Student: The target is a HIT domain-containing protein from Pseudomonadota: MASINGFNLHERLAADTLSLGRSRLCELRLMNDSTWPWVILVPMRAGIGEIYQLDEADQQRLLWESSELSRGMMVLFAGDKMNVAALGNMVPQLHLHHIVRFEGDPAWPAPVWGKQAPVAYDDAGLARVREQLAPVVAKLQS

The starting nanobody, numbered sequentially along its chain, is: EVQLVESGGGVVQPGGSLRLSCVASRINLSSHLIAWYRQTPGNQRDWLATITSEGDTSYADSVKGRFTVSRDNAKNTVYLQMNSLRPEDTALYYCRDIVPFYWGQGTLVTVSS

Here is the predicted structure of the unmutated complex.
Amino acid sequence: MASINGFNLHERLAADTLSLGRSRLCELRLMNDSTWPWVILVPMRAGIGEIYQLDEADQQRLLWESSELSRGMMVLFAGDKMNVAALGNMVPQLHLHHIVRFEGDPAWPAPVWGKQAPVAYDDAGLARVREQLAPVVAKLQS
Amino acid sequence: EVQLVESGGGVVQPGGSLRLSCVASRINLSSHLIAWYRQTPGNQRDWLATITSEGDTSYADSVKGRFTVSRDNAKNTVYLQMNSLRPEDTALYYCRDIVPFYWGQGTLVTVSS
Repeated sequence: MASINGFNLHERLAADTLSLGRSRLCELRLMNDSTWPWVILVPMRAGIGEIYQLDEADQQRLLWESSELSRGMMVLFAGDKMNVAALGNMVPQLHLHHIVRFEGDPAWPAPVWGKQAPVAYDDAGLARVREQLAPVVAKLQS
Repeated sequence: EVQLVESGGGVVQPGGSLRLSCVASRINLSSHLIAWYRQTPGNQRDWLATITSEGDTSYADSVKGRFTVSRDNAKNTVYLQMNSLRPEDTALYYCRDIVPFYWGQGTLVTVSS
């Protein structure tokens, strides 16, 4: 089920991430780097590369989903800071990163990009983190 | 169910050493980032040390040079070697798997003469 009204997840996003399901507005993707709790929101709208290209209702919904995801992840993982970013130079499809940061993580205090090679989830770790995130994802479906 | 179990705590005199162990069940730590924390009554848990899956380590300034984190993947265990212990190192010590998120139950270290 890759297409909704002409929306298709960018191939690099699909390759680098694992599905967590969908919210009302977004496809939710777990970054396949177990070093950080890292979830990406991808608005399911065709042809959108920037937040300002979404209509006003979708921008408001995106902010709400981003805020609730951030709240849930911070509680779940006992984070020190939430990093939120849209970095579209390589993947122009709009995607909003949410990364729980903690003192002593391998990149602290710098952004996580370019610090180390990703550490992929093993099957057991993936199953467990999906289970832990499920209530947070469910809240975004309302 | 996944558990992280800390052990090796106890009573030691100032200047002494202890080695703490963090053993996991139902999860293979070899690909996991593990961190050590400690907590004194009435305070938040303080980060002490991190070891990545590739063996890179980092330390809080308060323990740098005295504490060493290491791993033995064959035993599914992460260690915290604590040397030159001080009374202010008295705390409950925890290991933590960052993702998926788990804490251990803690092991008590008491440094007193």

Tutor: All the structures and binding effects we discuss are computed predictions, not laboratory measurements.

Student: What does R96S/Y102Q do to the nanobody?

Tutor: The predicted effect is strongly negative. In the starting binder, CDR3's Arg96 hydrogen-bonds to the backbone of target Phe77, while Tyr102 rests against target Arg128. Serine probably cannot reach as far, and glutamine lacks the flat ring, but the variant has no reliable binding pose in which to check either idea.

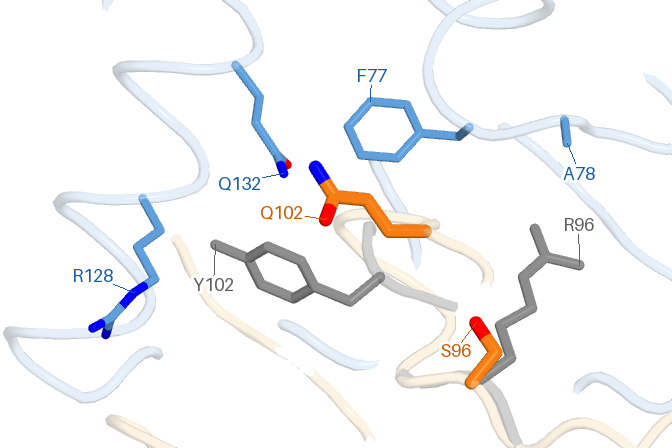
R96S/Y102Q is overlaid on the earlier pose, with old side chains gray, new ones orange, and target Phe77, Ala78, Arg128 and Gln132 blue. Each close-up shows one of several predicted models, with close polar atoms joined by dashes; a bond that most other predictions lack is treated as absent in the text.

Student: How about L33K/R96L?

Tutor: It is far inferior by the score, and cannot be placed with confidence. Binder Leu33 normally lies against target Pro106, a nonpolar pairing that lysine may suit poorly. Leucine at binder position 96 has no side-chain donor for the backbone of target Phe77. Either replacement could be responsible.

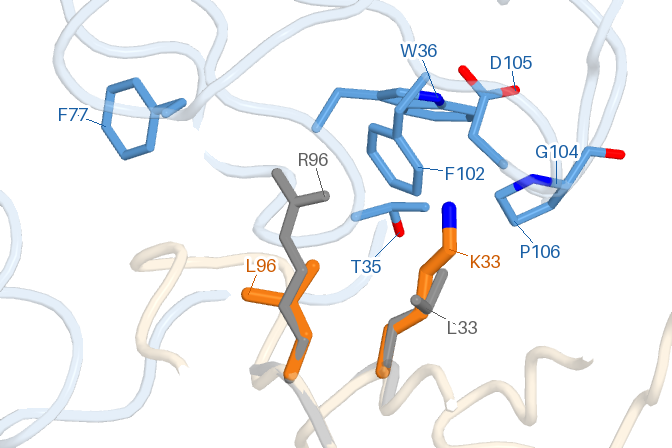
L33K/R96L is overlaid on the earlier pose near target Phe77, Phe102 and Pro106.

Student: And R26T/S53F?

Tutor: That pair is predicted to impair binding severely. Binder Arg26 only grazes target Arg128, as binder Ser53 does target Val119, and the variant's placement is uncertain. Such light contacts do not explain so large a loss.

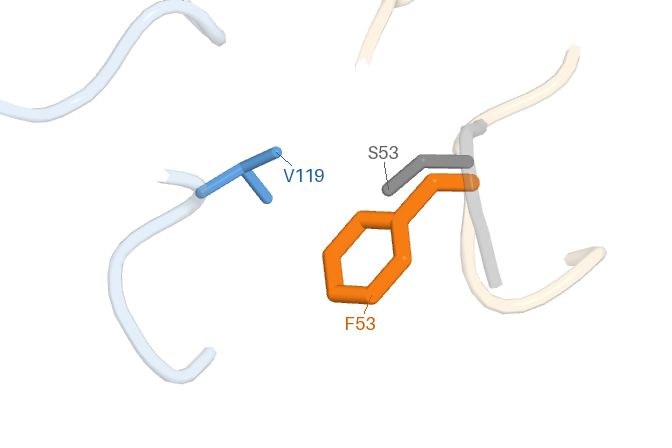
S53F is shown beside target Val119.

Student: What happens with S58K/I98L?

Tutor: The predicted effect is positive, making this variant the incumbent, the design that further replacements build on. In CDR2, Ser58 hardly reaches target Gly104, whereas the longer Lys58 hydrogen-bonds to the backbone of target Asp105 and Trp108. Lysine's amino group suits a loop's exposed carbonyls, which may explain the gain. Binder Leu98 keeps isoleucine's contact with target Phe102, and binder Ser31 gains a hydrogen bond to target Asp122, so the credit may be shared.

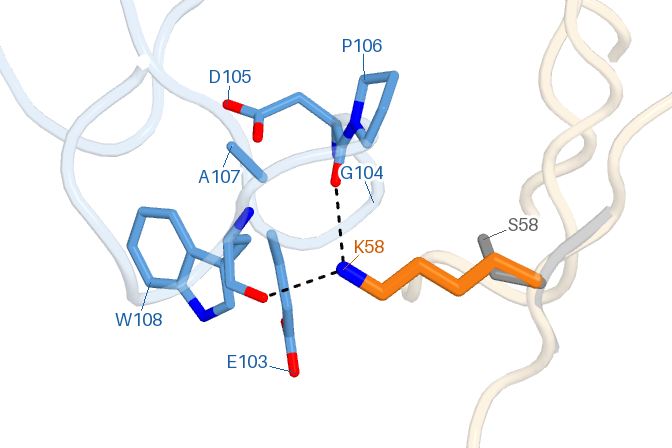
S58K appears with the target loop from Glu103 to Trp108.

Student: Where does K58H/Y102Q leave us?

Tutor: With the same incumbent, because the variant is far inferior by the score. No dependable pose emerges. Histidine may be too short to reproduce binder Lys58's bonds to the target loop, and glutamine again removes the binder ring that meets target Arg128.

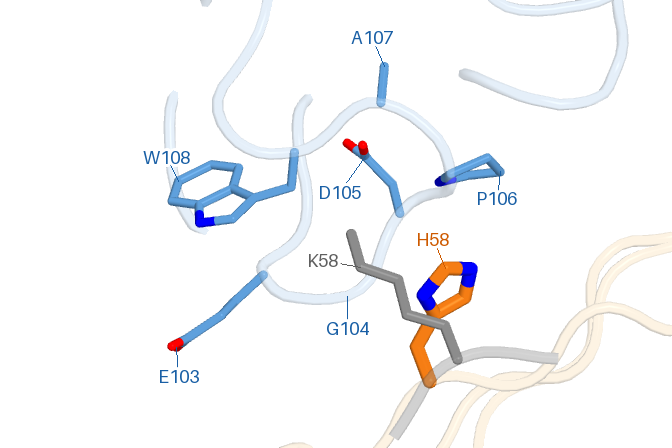
K58H is drawn with the target loop containing Asp105 and Trp108.

Student: What is the prediction for S31R/F101N?

Tutor: It is predicted to improve binding, and both replacements carry forward. In CDR1, Arg31 trades serine's hydrogen bond to target Asp122 for one to the backbone of target Ala120. In CDR3, Asn101 gives up phenylalanine's packing against target Ala78, but keeps the contact with target Phe77 and its own backbone bond to target Gln132. It also adds a hydrogen bond to the backbone of target Leu76. A small amide plausibly suits this helix end, although its contribution is not isolated.

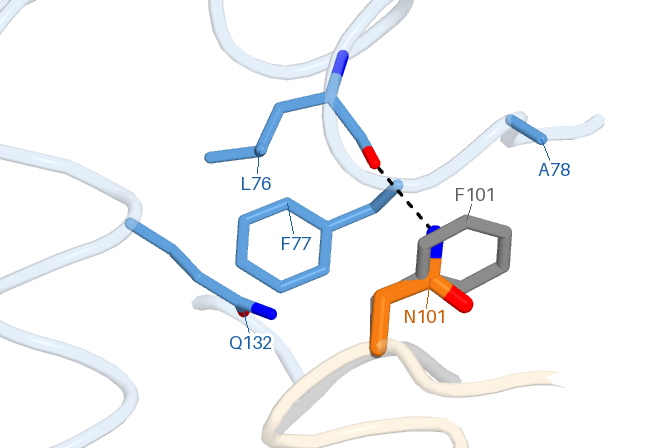
F101N is shown among target Leu76, Phe77, Ala78 and Gln132.

Student: How does N28I/L98G compare?

Tutor: It is inferior to the incumbent by the score. Binder Asn28 just brushes target Asp122, and isoleucine finds no lasting partner. Binder Leu98 sits against target Phe102, whereas glycine only skims that ring and target Phe77, so lost hydrophobic packing is a likely cause. The backbone bond to target Gln132 also moves from binder Asn101 to Pro100.

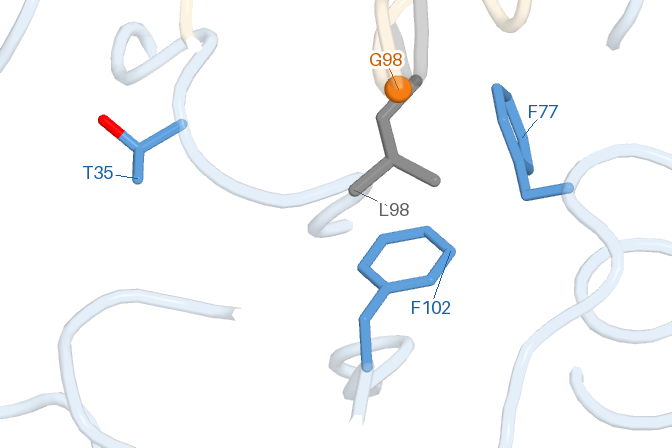
L98G appears with target Thr35, Phe77 and Phe102.

Student: What about P100Y/Y102D?

Tutor: The predicted effect is positive, and this becomes the incumbent. Binder Tyr100 retains proline's contacts with target Gly125 and Arg128, though not Val129, and makes a backbone hydrogen bond to target Gln132. Binder Asp102 turns ring packing against target Arg128 into a salt bridge, offering a complementary charge that the earlier glutamine lacks.

Elsewhere, binder Arg31 gains a salt bridge with target Asp122 and binder Leu33 reaches target Thr35, while the binder's Val2, Thr52 and Val99 each lose some packing. The charge pairs may outweigh those losses.

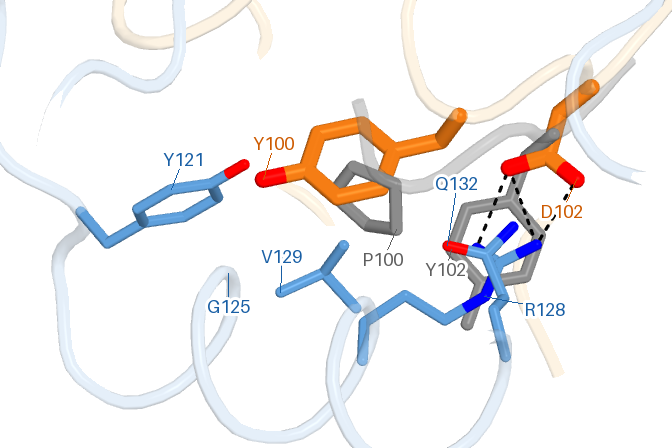
P100Y/Y102D is shown with target Gly125, Arg128, Val129 and Gln132.

Student: And L33V/V99P?

Tutor: The predicted effect is about neutral, so the incumbent stays. The shorter binder Val33 keeps target Thr35 but loses Pro106. Binder Pro99 preserves valine's contacts with target Trp36 and Pro37 and adds Thr35. The binder's Thr52 and Lys58 now meet target Pro106, so gains and losses may cancel.

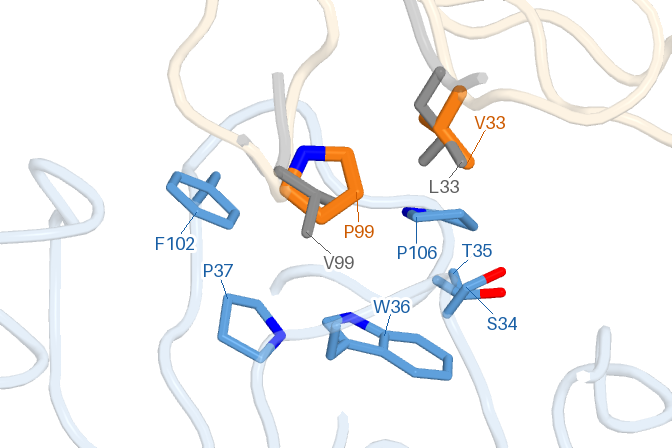
L33V/V99P appears with target Thr35, Trp36, Pro37 and Pro106.

Student: What comes of T50L/L98W?

Tutor: It is predicted to impair binding greatly, leaving no trustworthy pose. Leucine lacks the hydroxyl with which binder Thr50 presumably makes its hydrogen bond to the backbone of target Gly104. Tryptophan may also be too bulky for the space binder Leu98 occupies beside target Phe102.

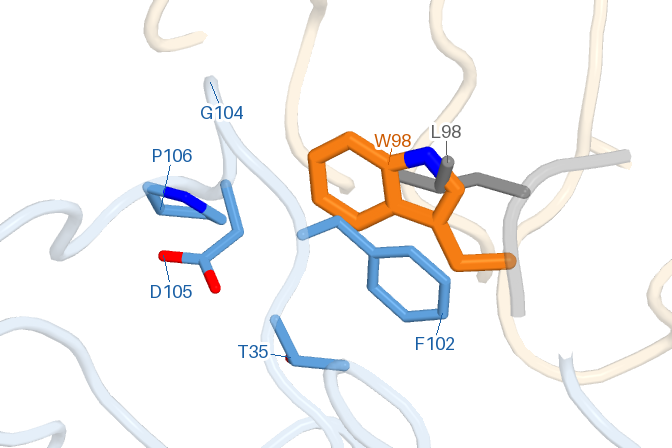
L98W is drawn near target Thr35, Phe102 and Gly104.

Student: How does T52S/N101L fare?

Tutor: By the score it is far inferior, and its binding geometry is unresolved. Binder Thr52 has only marginal contact with target Pro106, while binder Asn101 bonds to the backbone of target Leu76 and leans on Phe77. Leucine is similar in size to asparagine but has no polar group, so the missing bond is a reasonable suspect.

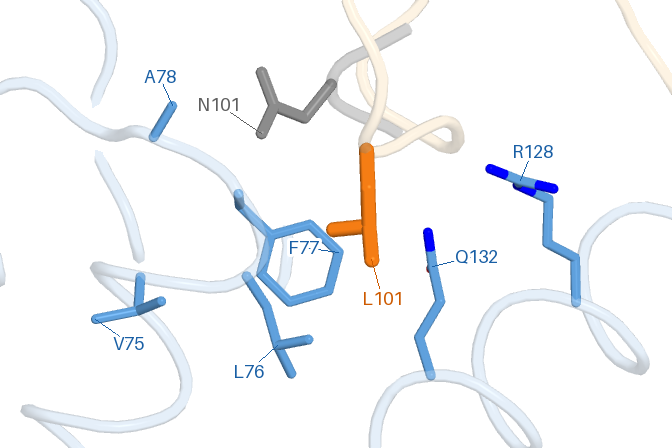
N101L is shown with target Leu76, Phe77 and Gln132.

Student: What does R31G/T50G do?

Tutor: Its predicted effect is strongly negative. The glycines remove the side chain of binder Arg31, which pairs with target Asp122, and that of binder Thr50, which bonds to target Gly104. They may also loosen the binder's loops, but there is no convincing pose to inspect.

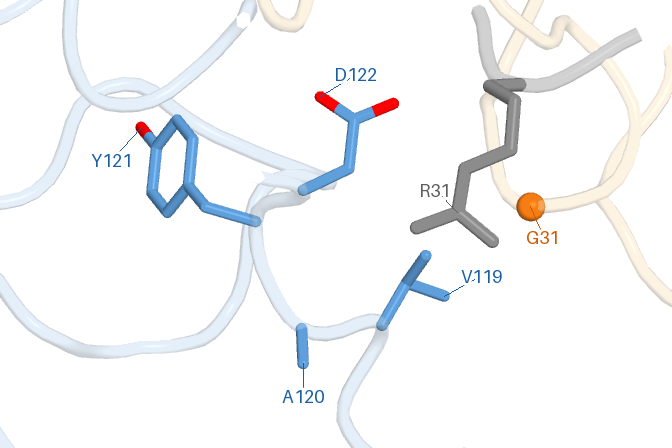
R31G appears beside target Val119, Ala120, Tyr121 and Asp122.

Student: And S53P/N101G?

Tutor: This variant is predicted to impair binding sharply, with no clear placement on the target. Glycine removes binder Asn101's side chain from beside target Leu76 and Phe77. Binder Ser53 scarcely meets target Val119, so any harm from proline more likely comes through the shape of CDR2.

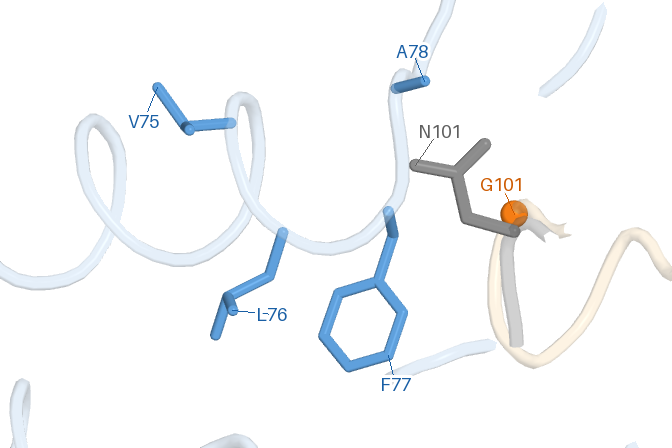
N101G is drawn with target Val75, Leu76, Phe77 and Ala78.

Student: What is the outcome for L98K/Y100F?

Tutor: It is far inferior by the score. Yet binder Lys98 still meets target Phe102 and adds a bond to the backbone of target Glu103, while binder Phe100 keeps tyrosine's contacts and adds target Val129. The losses lie elsewhere: binder Lys58 loses its own bond to that Glu103 backbone, and binder Val99 leaves target Trp36 and Pro37. A charge in a nonpolar position may be costly and unsettle its neighbors, but the local contacts alone do not explain the drop.

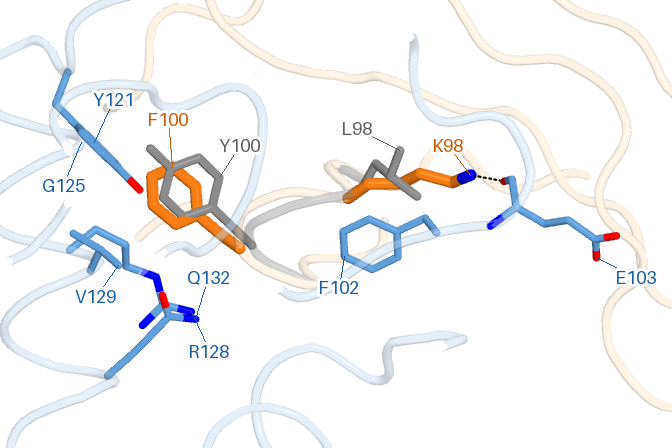
L98K/Y100F is shown with target Phe102, Glu103, Arg128 and Val129.

Student: How about E54Q/Y100N?

Tutor: The predicted effect is large and negative. Binder position 54 only grazes target Val119 with either side chain. Binder Asn100 retains the contact with target Arg128 and the backbone bond to Gln132 but loses Gly125, and binder Val99 parts from target Trp36. A small polar residue may cover this helix face poorly, though the lost charge at binder position 54 could also matter.

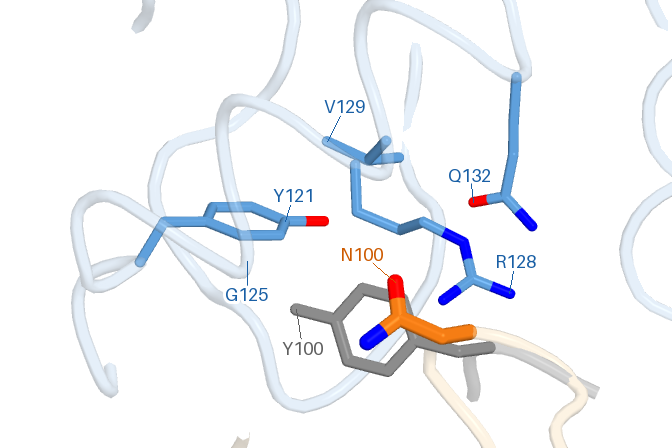
Y100N appears with target Gly125, Arg128 and Gln132.

Student: What happens with R31T/L98F?

Tutor: It is predicted to impair binding, and the pose shifts. Binder Thr31 cannot keep arginine's salt bridge to target Asp122, although binder His32 steps in with a hydrogen bond. Binder Phe98 still touches target Phe102, but the binder's Lys58, Arg96 and Val99 lose contacts with target Glu103, Ala78 and Trp36, respectively. Either the larger ring or the missing charge could drive the shift.

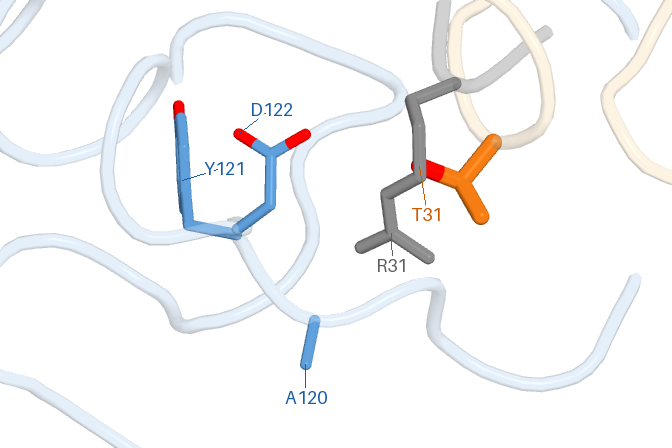
R31T is drawn beside target Ala120, Tyr121 and Asp122.

Student: And V99P/Y100L?

Tutor: That variant is superior by the score and becomes the incumbent. Binder Pro99 adds target Thr35 to valine's contacts with Trp36 and Pro37. Binder Leu100 exchanges target Gly125 for Val129, keeping the Arg128 contact and the backbone bond to Gln132. Binder His32 engages target Asp122 and binder Thr52 regains target Pro106, while binder Arg96 loses its bond to target Ala78. Since V99P is neutral alongside L33V, leucine's hydrophobic fit may supply the gain, or L33V may mask a benefit from proline.

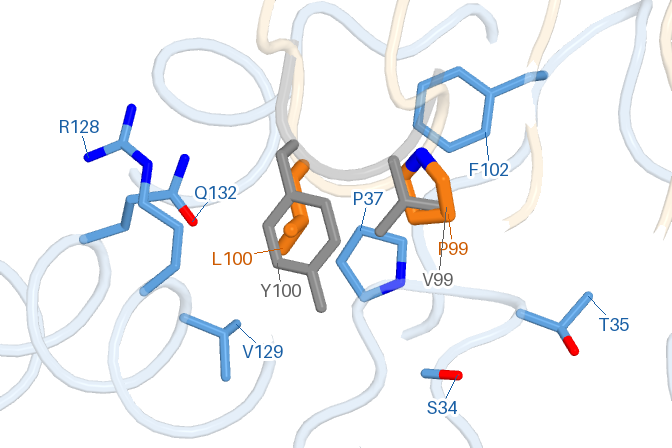
V99P/Y100L is shown with target Thr35, Pro37, Arg128 and Val129.

Student: Which design is best overall?

Tutor: This incumbent, which carries S31R/S58K/I98L/V99P/P100L/F101N/Y102D. It is far superior to the start by the score, and its interface is predicted with confidence.

Its sequence is: EVQLVESGGGVVQPGGSLRLSCVASRINLSRHLIAWYRQTPGNQRDWLATITSEGDTKYADSVKGRFTVSRDNAKNTVYLQMNSLRPEDTALYYCRDLPLNDWGQGTLVTVSS

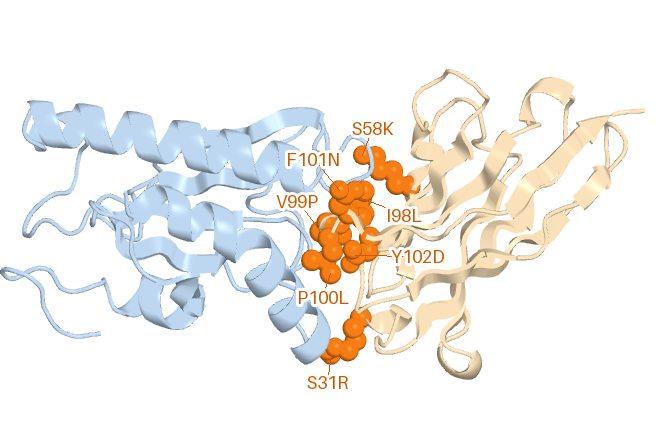
The whole final complex shows the target in pale blue and the binder in pale orange, with side chains that differ from the start as orange spheres.

Student: So what does this target want from a binder?

Tutor: The predictions favor a CDR3 with a nonpolar center and polar flanks. Binder Leu98 covers target Phe102, binder Pro99 fits against target Thr35 through Pro37, and binder Leu100 lies on target Arg128 and Val129 while its backbone bonds to Gln132. Around them, the binder's Arg96 and Asn101 supply hydrogen bonds to the backbone of target Phe77 and Leu76, and an acidic binder residue at 102 pairs with target Arg128.

The target loop from Glu103 to Trp108 appears to want donors for its backbone, supplied by binder Thr50 and the long Lys58, with packing from binder Leu33, Trp47 and Thr52. Target Asp122 takes a polar partner from CDR1, which is His32 in the final design.

The predictions argue against stripping the hydrogen-bonding side chains from binder positions 50, 96 and 101, shortening Arg31 or Lys58, putting glycine, lysine or an aromatic ring at 98, or using a neutral amide at 100 or 102. Because the replacements all come in pairs, each of these preferences remains an inference.